User: How can a nanobody grip a surface where exposed hydrophobic side chains lie among lysines and arginines, whose charges need water or a polar partner? The target is the ribonuclease P protein component from Bacteroidota, possibly just one domain of it.

Target: MWIEKTIPIKMNKVSTLNRLKGKELIDALFRKGTVRRSKHLLLKVLEAKESETVLYVGVSVPKRNFKRAVDRNKIKRQLRIALKNAEENIPFSGACMLIYTGRKHPLTSELVEGVKELFGQSNSVD

Starting nanobody: QVQLVESGGGLVQAGGSLRLSCAASGSIDDFFGTGWYRQAPGKQRELVAAILSDDSKIYADSVKGRFTLSRDNAKNTVYLQMNSLKPEDTAVYYCNVFDFGPYWGQGTQVTVSS

Predicted structure:
Amino acid sequence: MWIEKTIPIKMNKVSTLNRLKGKELIDALFRKGTVRRSKHLLLKVLEAKESETVLYVGVSVPKRNFKRAVDRNKIKRQLRIALKNAEENIPFSGACMLIYTGRKHPLTSELVEGVKELFGQSNSVD
Amino acid sequence: QVQLVESGGGLVQAGGSLRLSCAASGSIDDFFGTGWYRQAPGKQRELVAAILSDDSKIYADSVKGRFTLSRDNAKNTVYLQMNSLKPEDTAVYYCNVFDFGPYWGQGTQVTVSS
Repeated sequence: MWIEKTIPIKMNKVSTLNRLKGKELIDALFRKGTVRRSKHLLLKVLEAKESETVLYVGVSVPKRNFKRAVDRNKIKRQLRIALKNAEENIPFSGACMLIYTGRKHPLTSELVEGVKELFGQSNSVD
Repeated sequence: QVQLVESGGGLVQAGGSLRLSCAASGSIDDFFGTGWYRQAPGKQRELVAAILSDDSKIYADSVKGRFTLSRDNAKNTVYLQMNSLKPEDTAVYYCNVFDFGPYWGQGTQVTVSS
């Protein structure tokens, strides 16, 4: 017997990507957000109500995996490119933080695939 | 399960300094970061400062310029240096690693006398 309720794939509902900032939003994201995982990526997501169209996005590369700032900054640029490439397929608004967890320099194409996979995941049924 | 231990609190006169430590009891991955919170009697717990995994730092407006975060990855410890302390800073201080669930330690009491 299959699941009686089908979860529709949400089309892009986000009209604006803004930098994640503000202490209250960051605290809420970290305390209440849900985690999604794909190859070498972690995403923490706090979904906003259906009427919201802005996604606040943070990107990060752990200093313990890449000690030099030039390396972290290169990977952060790659993450932002991957987010831009996936922008049309983002199924939620609110806030998120995207972390590169790998220990080797990634290909941007790998990050694009990983970000699209993360955005296609769902932790709840609406 | 990882436990967090806060230490370094105490009684200090206004204008004084304290250094708080947040040490993990075991090996941790803190891909998102670590936050310091405080709760004064009768008040809600509030975020005071956070250090993200890339070492970027966030401070509440009430503590900017007086409090400084640092991290020692070799010791798995995050420090909160509190300078120019005021009676309003009196609270129990807690740390939390964002990658885990809402696990609160016992906290460390900071009391600032006038």

Model: It has to cover the greasy patches without stranding those charges. All structures and outcomes here are computed, and none is measured. Numbering runs sequentially along each chain, not by an antibody scheme.

User: What does I58T+F98W do to the starting binder?

Model: Binder Ile58 in CDR2 rests against target Lys23 and Ile26, while Phe98 in CDR3 meets target Phe30 and hydrogen-bonds through the backbone to Lys44. The variant is predicted to bind better and becomes the parent, the design that further changes build on. Thr58 only grazes target Ile26, but Trp98 covers both Ile26 and Phe30. The broader ring may outweigh the loss of binder Asp30's salt bridge to target Arg64, though neither change is isolated.

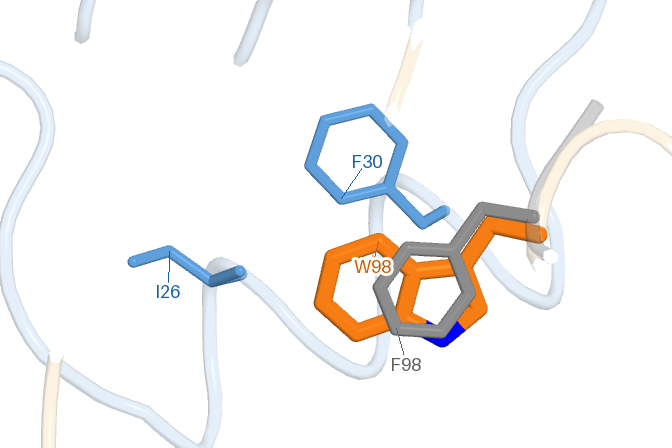
F98W beside target Ile26 and Phe30, with the old side chain gray, the new one orange and target residues blue. Dashes in these pictures mark polar contacts in a single prediction; the text goes by what most predictions agree on, which may be fewer bonds.

User: What about L52I+Y59H in CDR2?

Model: Leu52 lightly touches target Phe30 and Met97, and Tyr59 has no stable contact. The modelled interaction gets much weaker. The pose shifts, with Ile52 against target Met97 and His59 brushing Lys23. Branching nearer the backbone at 52 might disturb the loop.

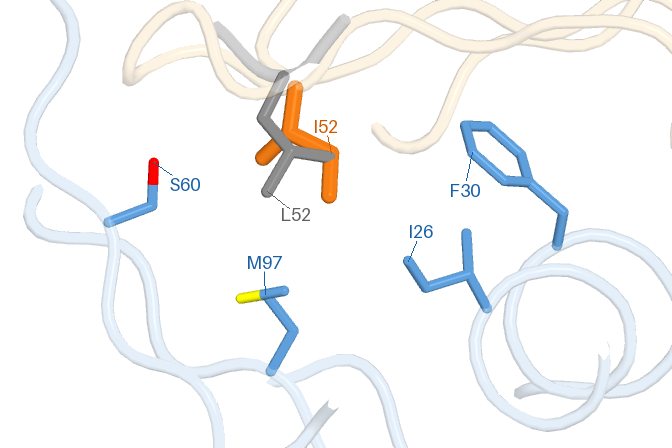
L52I with target Ile26, Phe30, Ser60 and Met97.

User: And D30G+L52P?

Model: Binder Asp30 in CDR1 skims target Arg64, and Leu52 sits at the edge of target Phe30 and Met97. This pair is predicted to be very damaging. No reliable pose emerges, perhaps because glycine loosens one loop while proline constrains another.

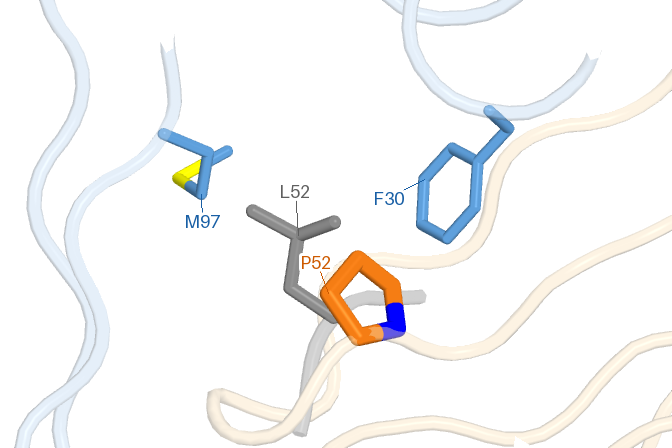
L52P near target Phe30 and Met97.

User: How does I28K+W98L fare?

Model: Ile28 in CDR1 just reaches target Arg64, while Trp98 lies against target Ile26 and Phe30. By the score, the variant is far inferior. It has no dependable placement. Leucine offers less surface than tryptophan, and lysine near an arginine could be repelled.

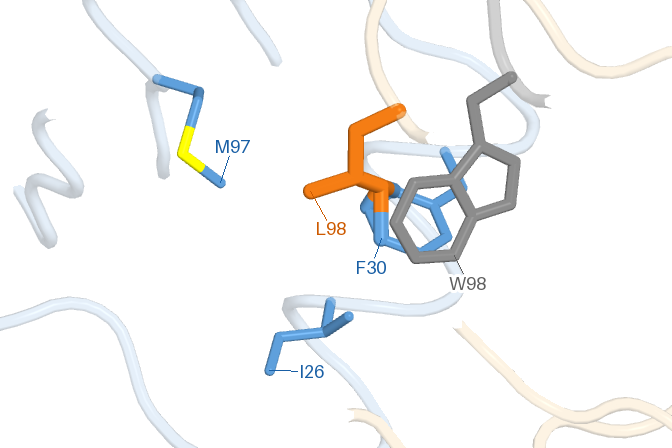
W98L with target Ile26, Phe30 and Met97.

User: What happens with L52F+S53M?

Model: Next to Leu52 and its light contacts, Ser53 nestles against target Pro62 and shares a backbone-to-backbone hydrogen bond with Lys63. The changes are predicted to destabilize the complex greatly. The binding geometry becomes uncertain; the bulkier side chains may crowd a close backbone approach.

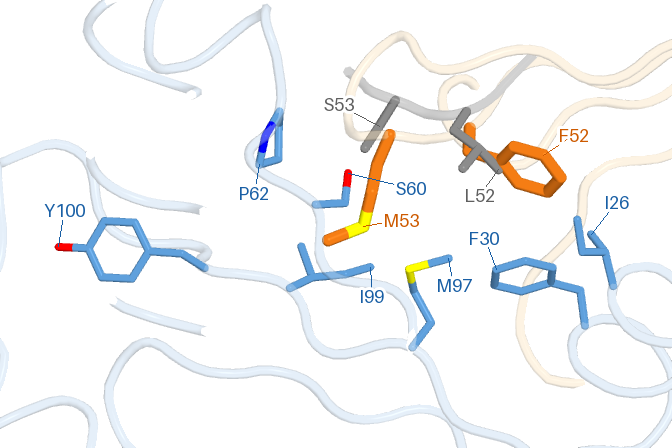
L52F+S53M laid onto the parent's pose, near target Phe30, Ser60, Pro62 and Met97.

User: And L52V+D55Q?

Model: Leu52 borders target Phe30 and Met97, and Asp55 in CDR2 forms a salt bridge with target Lys63. The variant is predicted to bind far worse, and no convincing pose is found. Glutamine cannot supply the charge for that bridge, and valine shortens the reach at 52, so either could contribute.

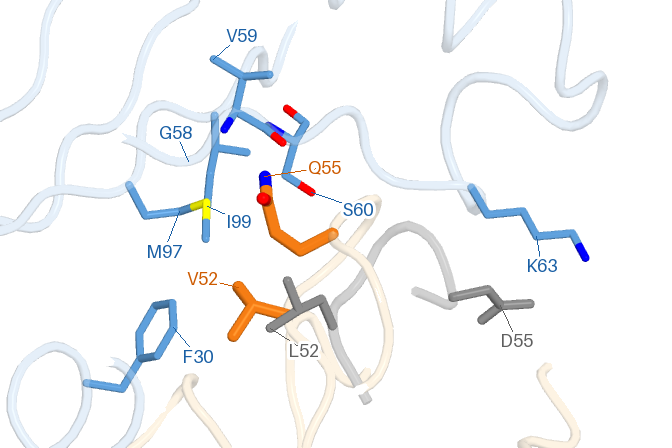
L52V+D55Q laid onto the parent's pose, near target Phe30, Lys63 and Met97.

User: What comes of S53D+D54E?

Model: Ser53 adjoins target Pro62 and Lys63, while Asp54 pairs with target Lys76. The modelled interaction weakens sharply, leaving no trustworthy pose. Glutamate retains the charge at 54, whereas aspartate at 53 could put a new charge in a cramped spot, but their effects cannot be separated here.

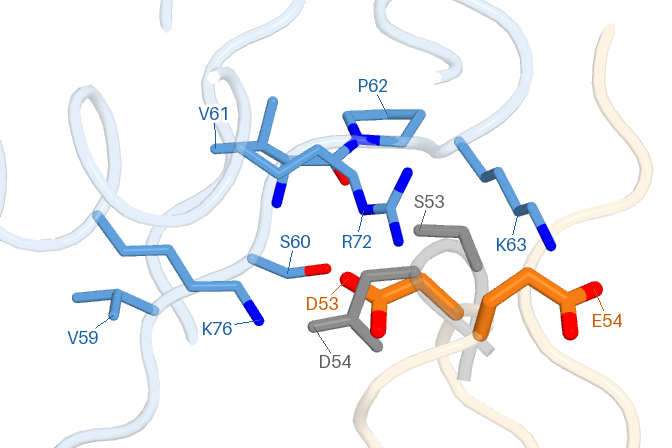
S53D+D54E laid onto the parent's pose, near target Pro62, Lys63 and Lys76.

User: How about S53A+P102N?

Model: Ser53 sits by target Pro62, and Pro102 in CDR3 has no lasting contact. The pair is predicted to be highly damaging, with the placement unresolved. Alanine is small, so crowding cannot explain every result at 53. The serine hydroxyl may matter, or losing proline may alter CDR3.

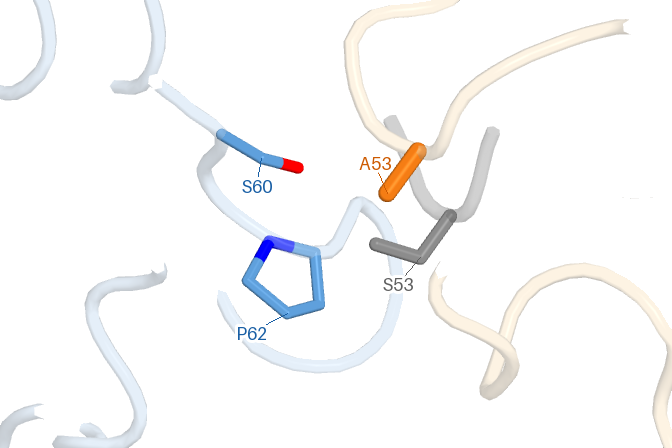
S53A beside target Ser60 and Pro62.

User: What does I28M+F31A do in CDR1?

Model: Ile28 grazes target Arg64, and Phe31 lies among target Leu42, Pro62, Ile99 and Thr101. This variant is much inferior by the score. Neither new residue holds a contact, the pose moves, and binder Tyr37 loses its packing against target Arg31. Removing the ring plausibly leaves a hydrophobic patch uncovered.

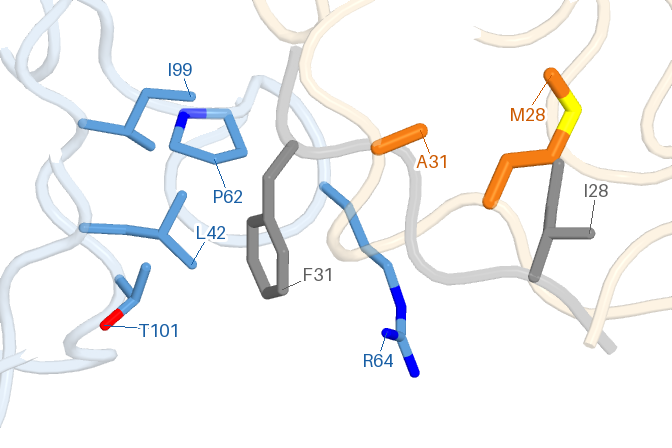
I28M+F31A with target Leu42, Pro62, Arg64, Ile99 and Thr101.

User: And D29W+D55F?

Model: Asp29 in CDR1 brushes target Arg64, and Asp55 makes the salt bridge to target Lys63. Much worse binding is predicted, without a credible pose. Trading acids for large rings probably sacrifices attraction to this basic stretch.

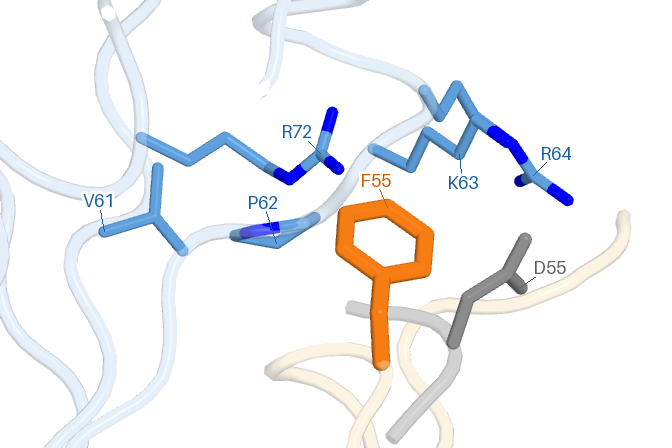
D55F laid onto the parent's pose, near target Pro62, Lys63 and Arg64.

User: What about L52Y+D54R?

Model: Leu52 has marginal contact with target Phe30 and Met97, and Asp54 is salt-bridged to target Lys76. The combination is predicted to destabilize the complex severely. The binder finds no settled position. Arginine would face a like charge, and tyrosine may be a poor fit at 52.

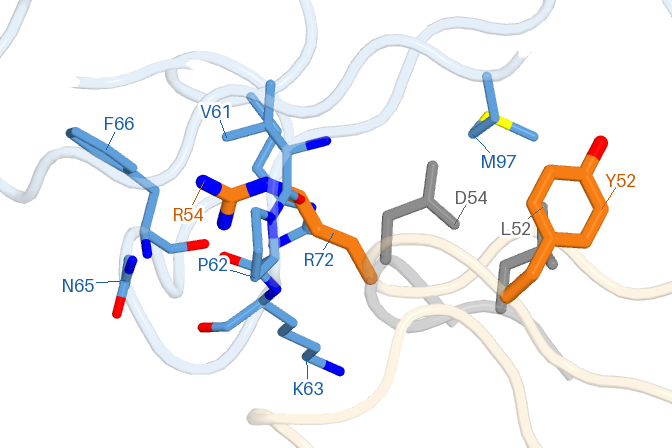
L52Y+D54R laid onto the parent's pose, near target Lys63, Arg72 and Met97.

User: How does G33F+D54E turn out?

Model: Gly33 in CDR1 makes no steady contact, while Asp54 pairs with target Lys76. The modelled interaction gets much stronger, and this variant becomes the parent. In a shifted pose, Phe33 covers target Ile26 and Phe30, and Glu54 only skims Val61 and Lys76.

Binder Phe32 leaves target Phe30 and gains Ser60 and Pro62, binder Asp30 hydrogen-bonds to the target's Lys63 backbone, and binder Phe31 lets go of target Leu42 and Thr101. The new ring on a hydrophobic patch is the likelier cause, since D54E also appears in the far weaker S53D+D54E, but this remains an inference.

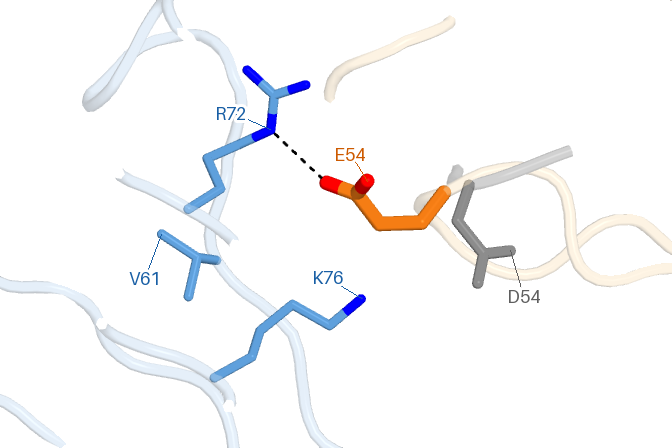
D54E near target Val61, Arg72 and Lys76, with the old binder laid onto the new pose.

User: What does F32Y+S56D do to this parent?

Model: Phe32 contacts target Ser60, Pro62 and Ile99; Ser56 in CDR2 has no regular partner. The variant is predicted to bind much worse. Tyr32 keeps Pro62 and Ile99 but loses Ser60, and Asp56 gains a salt bridge to target Arg19. Binder Tyr37 and Asn96 lose their hydrogen bonds to target Arg31. The added hydroxyl or the new bridge may pull the interface out of alignment.

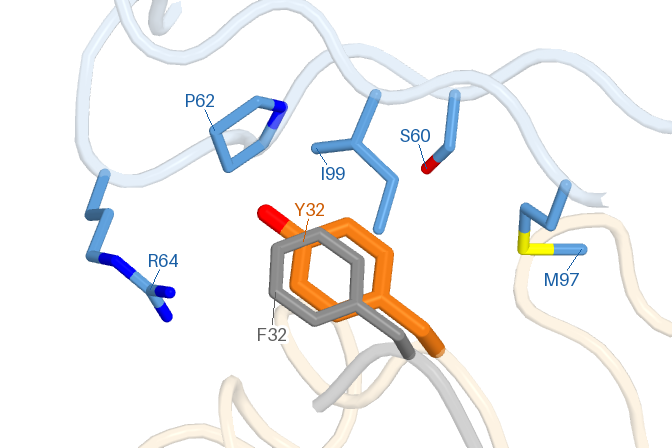
F32Y among target Ser60, Pro62, Met97 and Ile99.

User: And the reversions E54D+W98F?

Model: Glu54 lightly meets target Val61 and Lys76, and Trp98 now rests on target Phe30, Val35 and Lys44. The score rates the variant far inferior. Asp54 pairs with target Arg19, while Phe98 no longer reaches Val35. The hydrogen bonds to target Arg31 go, as does binder Thr58's packing on target Ile26. This pose seems to need the larger residue at one or both positions.

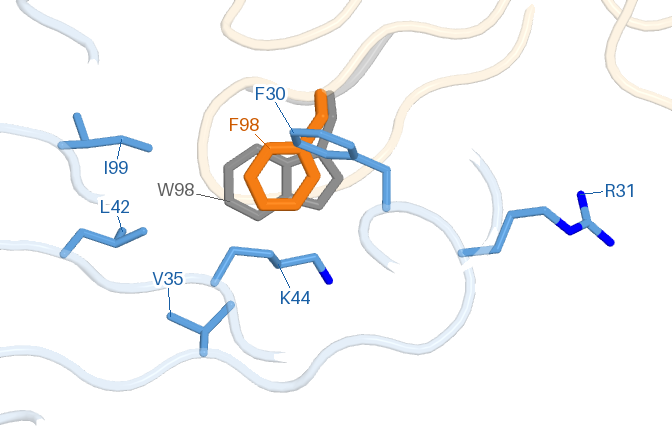
W98F with target Phe30, Arg31, Val35 and Lys44.

User: What happens with D99Y+P102D in CDR3?

Model: Asp99 forms a salt bridge with target Arg64, and Pro102 just touches target Arg31. The pair is predicted to be advantageous and is carried forward into the parent. Tyr99 both lies against Arg64 and hydrogen-bonds to it, while Asp102 makes a salt bridge with Arg31. Suiting both arginines may more than offset binder Leu52's lost contact with target Phe30, though the credit cannot be divided.

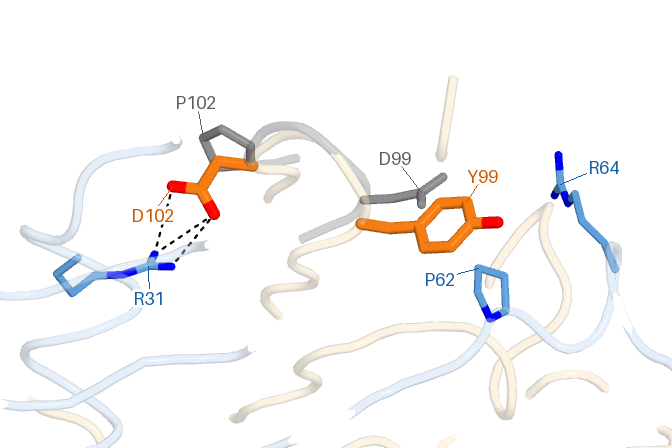
D99Y+P102D with target Arg31, Pro62 and Arg64.

User: How about D30Y+F100M?

Model: Binder Asp30 contacts target Pro62 and Lys63, hydrogen-bonding to the latter's backbone. Phe100 in CDR3 covers target Leu42, Ile99 and Thr101. The modelled interaction gets weaker. Tyr30 holds no contact, Met100 keeps only Leu42, and binder Asp29 loses its salt bridge to target Lys63. Both a polar anchor and hydrophobic coverage appear to suffer.

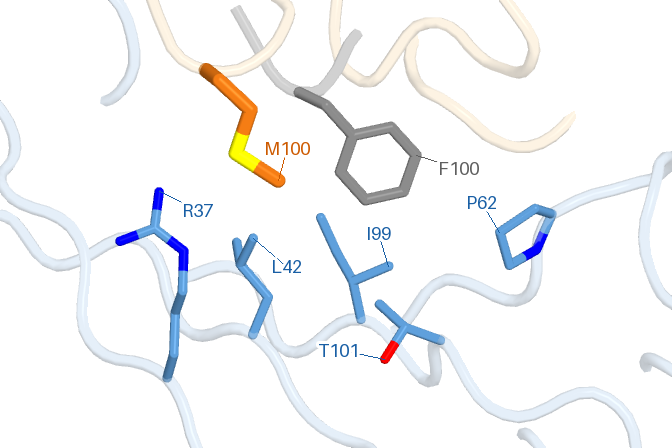
F100M near target Leu42, Ile99 and Thr101.

User: And W98L+Y99G?

Model: Trp98 sits against target Phe30, Val35 and Lys44, and Tyr99 engages target Arg64. These changes are predicted to destabilize the complex markedly, and no pose can be trusted. Losing both rings probably strips away packing, while glycine may also slacken CDR3.

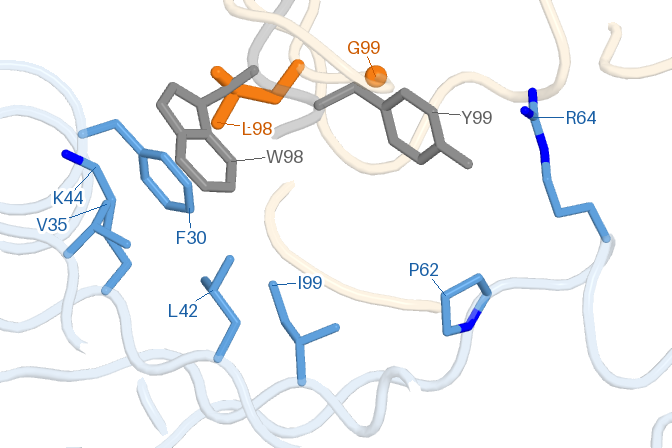
W98L+Y99G laid onto the parent's pose, near target Phe30, Val35, Lys44 and Arg64.

User: Which design is best overall?

Model: The one carrying G33F+D54E+I58T+F98W+D99Y+P102D. It is predicted to bind far better than the start, with a confidently modelled interface.

Its sequence: QVQLVESGGGLVQAGGSLRLSCAASGSIDDFFFTGWYRQAPGKQRELVAAILSEDSKTYADSVKGRFTLSRDNAKNTVYLQMNSLKPEDTAVYYCNVWYFGDYWGQGTQVTVSS

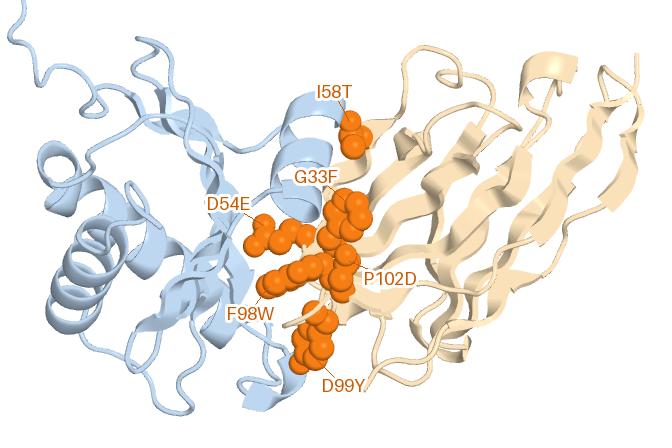
The final complex, with the target pale blue, the binder pale orange and side chains that differ from the start as orange spheres.

User: So what does this target want from a binder?

Model: The predictions favor aromatic rings over its hydrophobic patches. Binder Phe33 covers target Ile26 and Phe30, and Trp98 spans target Phe30, Val35 and Lys44. Phe32 meets target Pro62, Met97 and Ile99, while Phe100 covers the Leu42 patch that binder Phe31 occupies at the start.

Around these, they favor polar partners for the basic residues: binder Asp29 and Asp30 at target Lys63, Glu54 in a salt bridge with Lys76, Tyr99 at Arg64, and Tyr37, Asn96 and Asp102 at Arg31. Binder Thr58 hydrogen-bonds to the target's Lys23 backbone. Leu52, against target Ile26 and Met97, and Ser53, hydrogen-bonded to target Ser60, look worth keeping, since every variant replacing either is predicted to bind far worse.

The predictions argue against shrinking the interface rings, placing positive charge near the target's lysines and arginines, or assuming that any added salt bridge helps, as those to target Arg19 occur in much weaker variants. Because all changes come in pairs, each preference at a single position is an inference.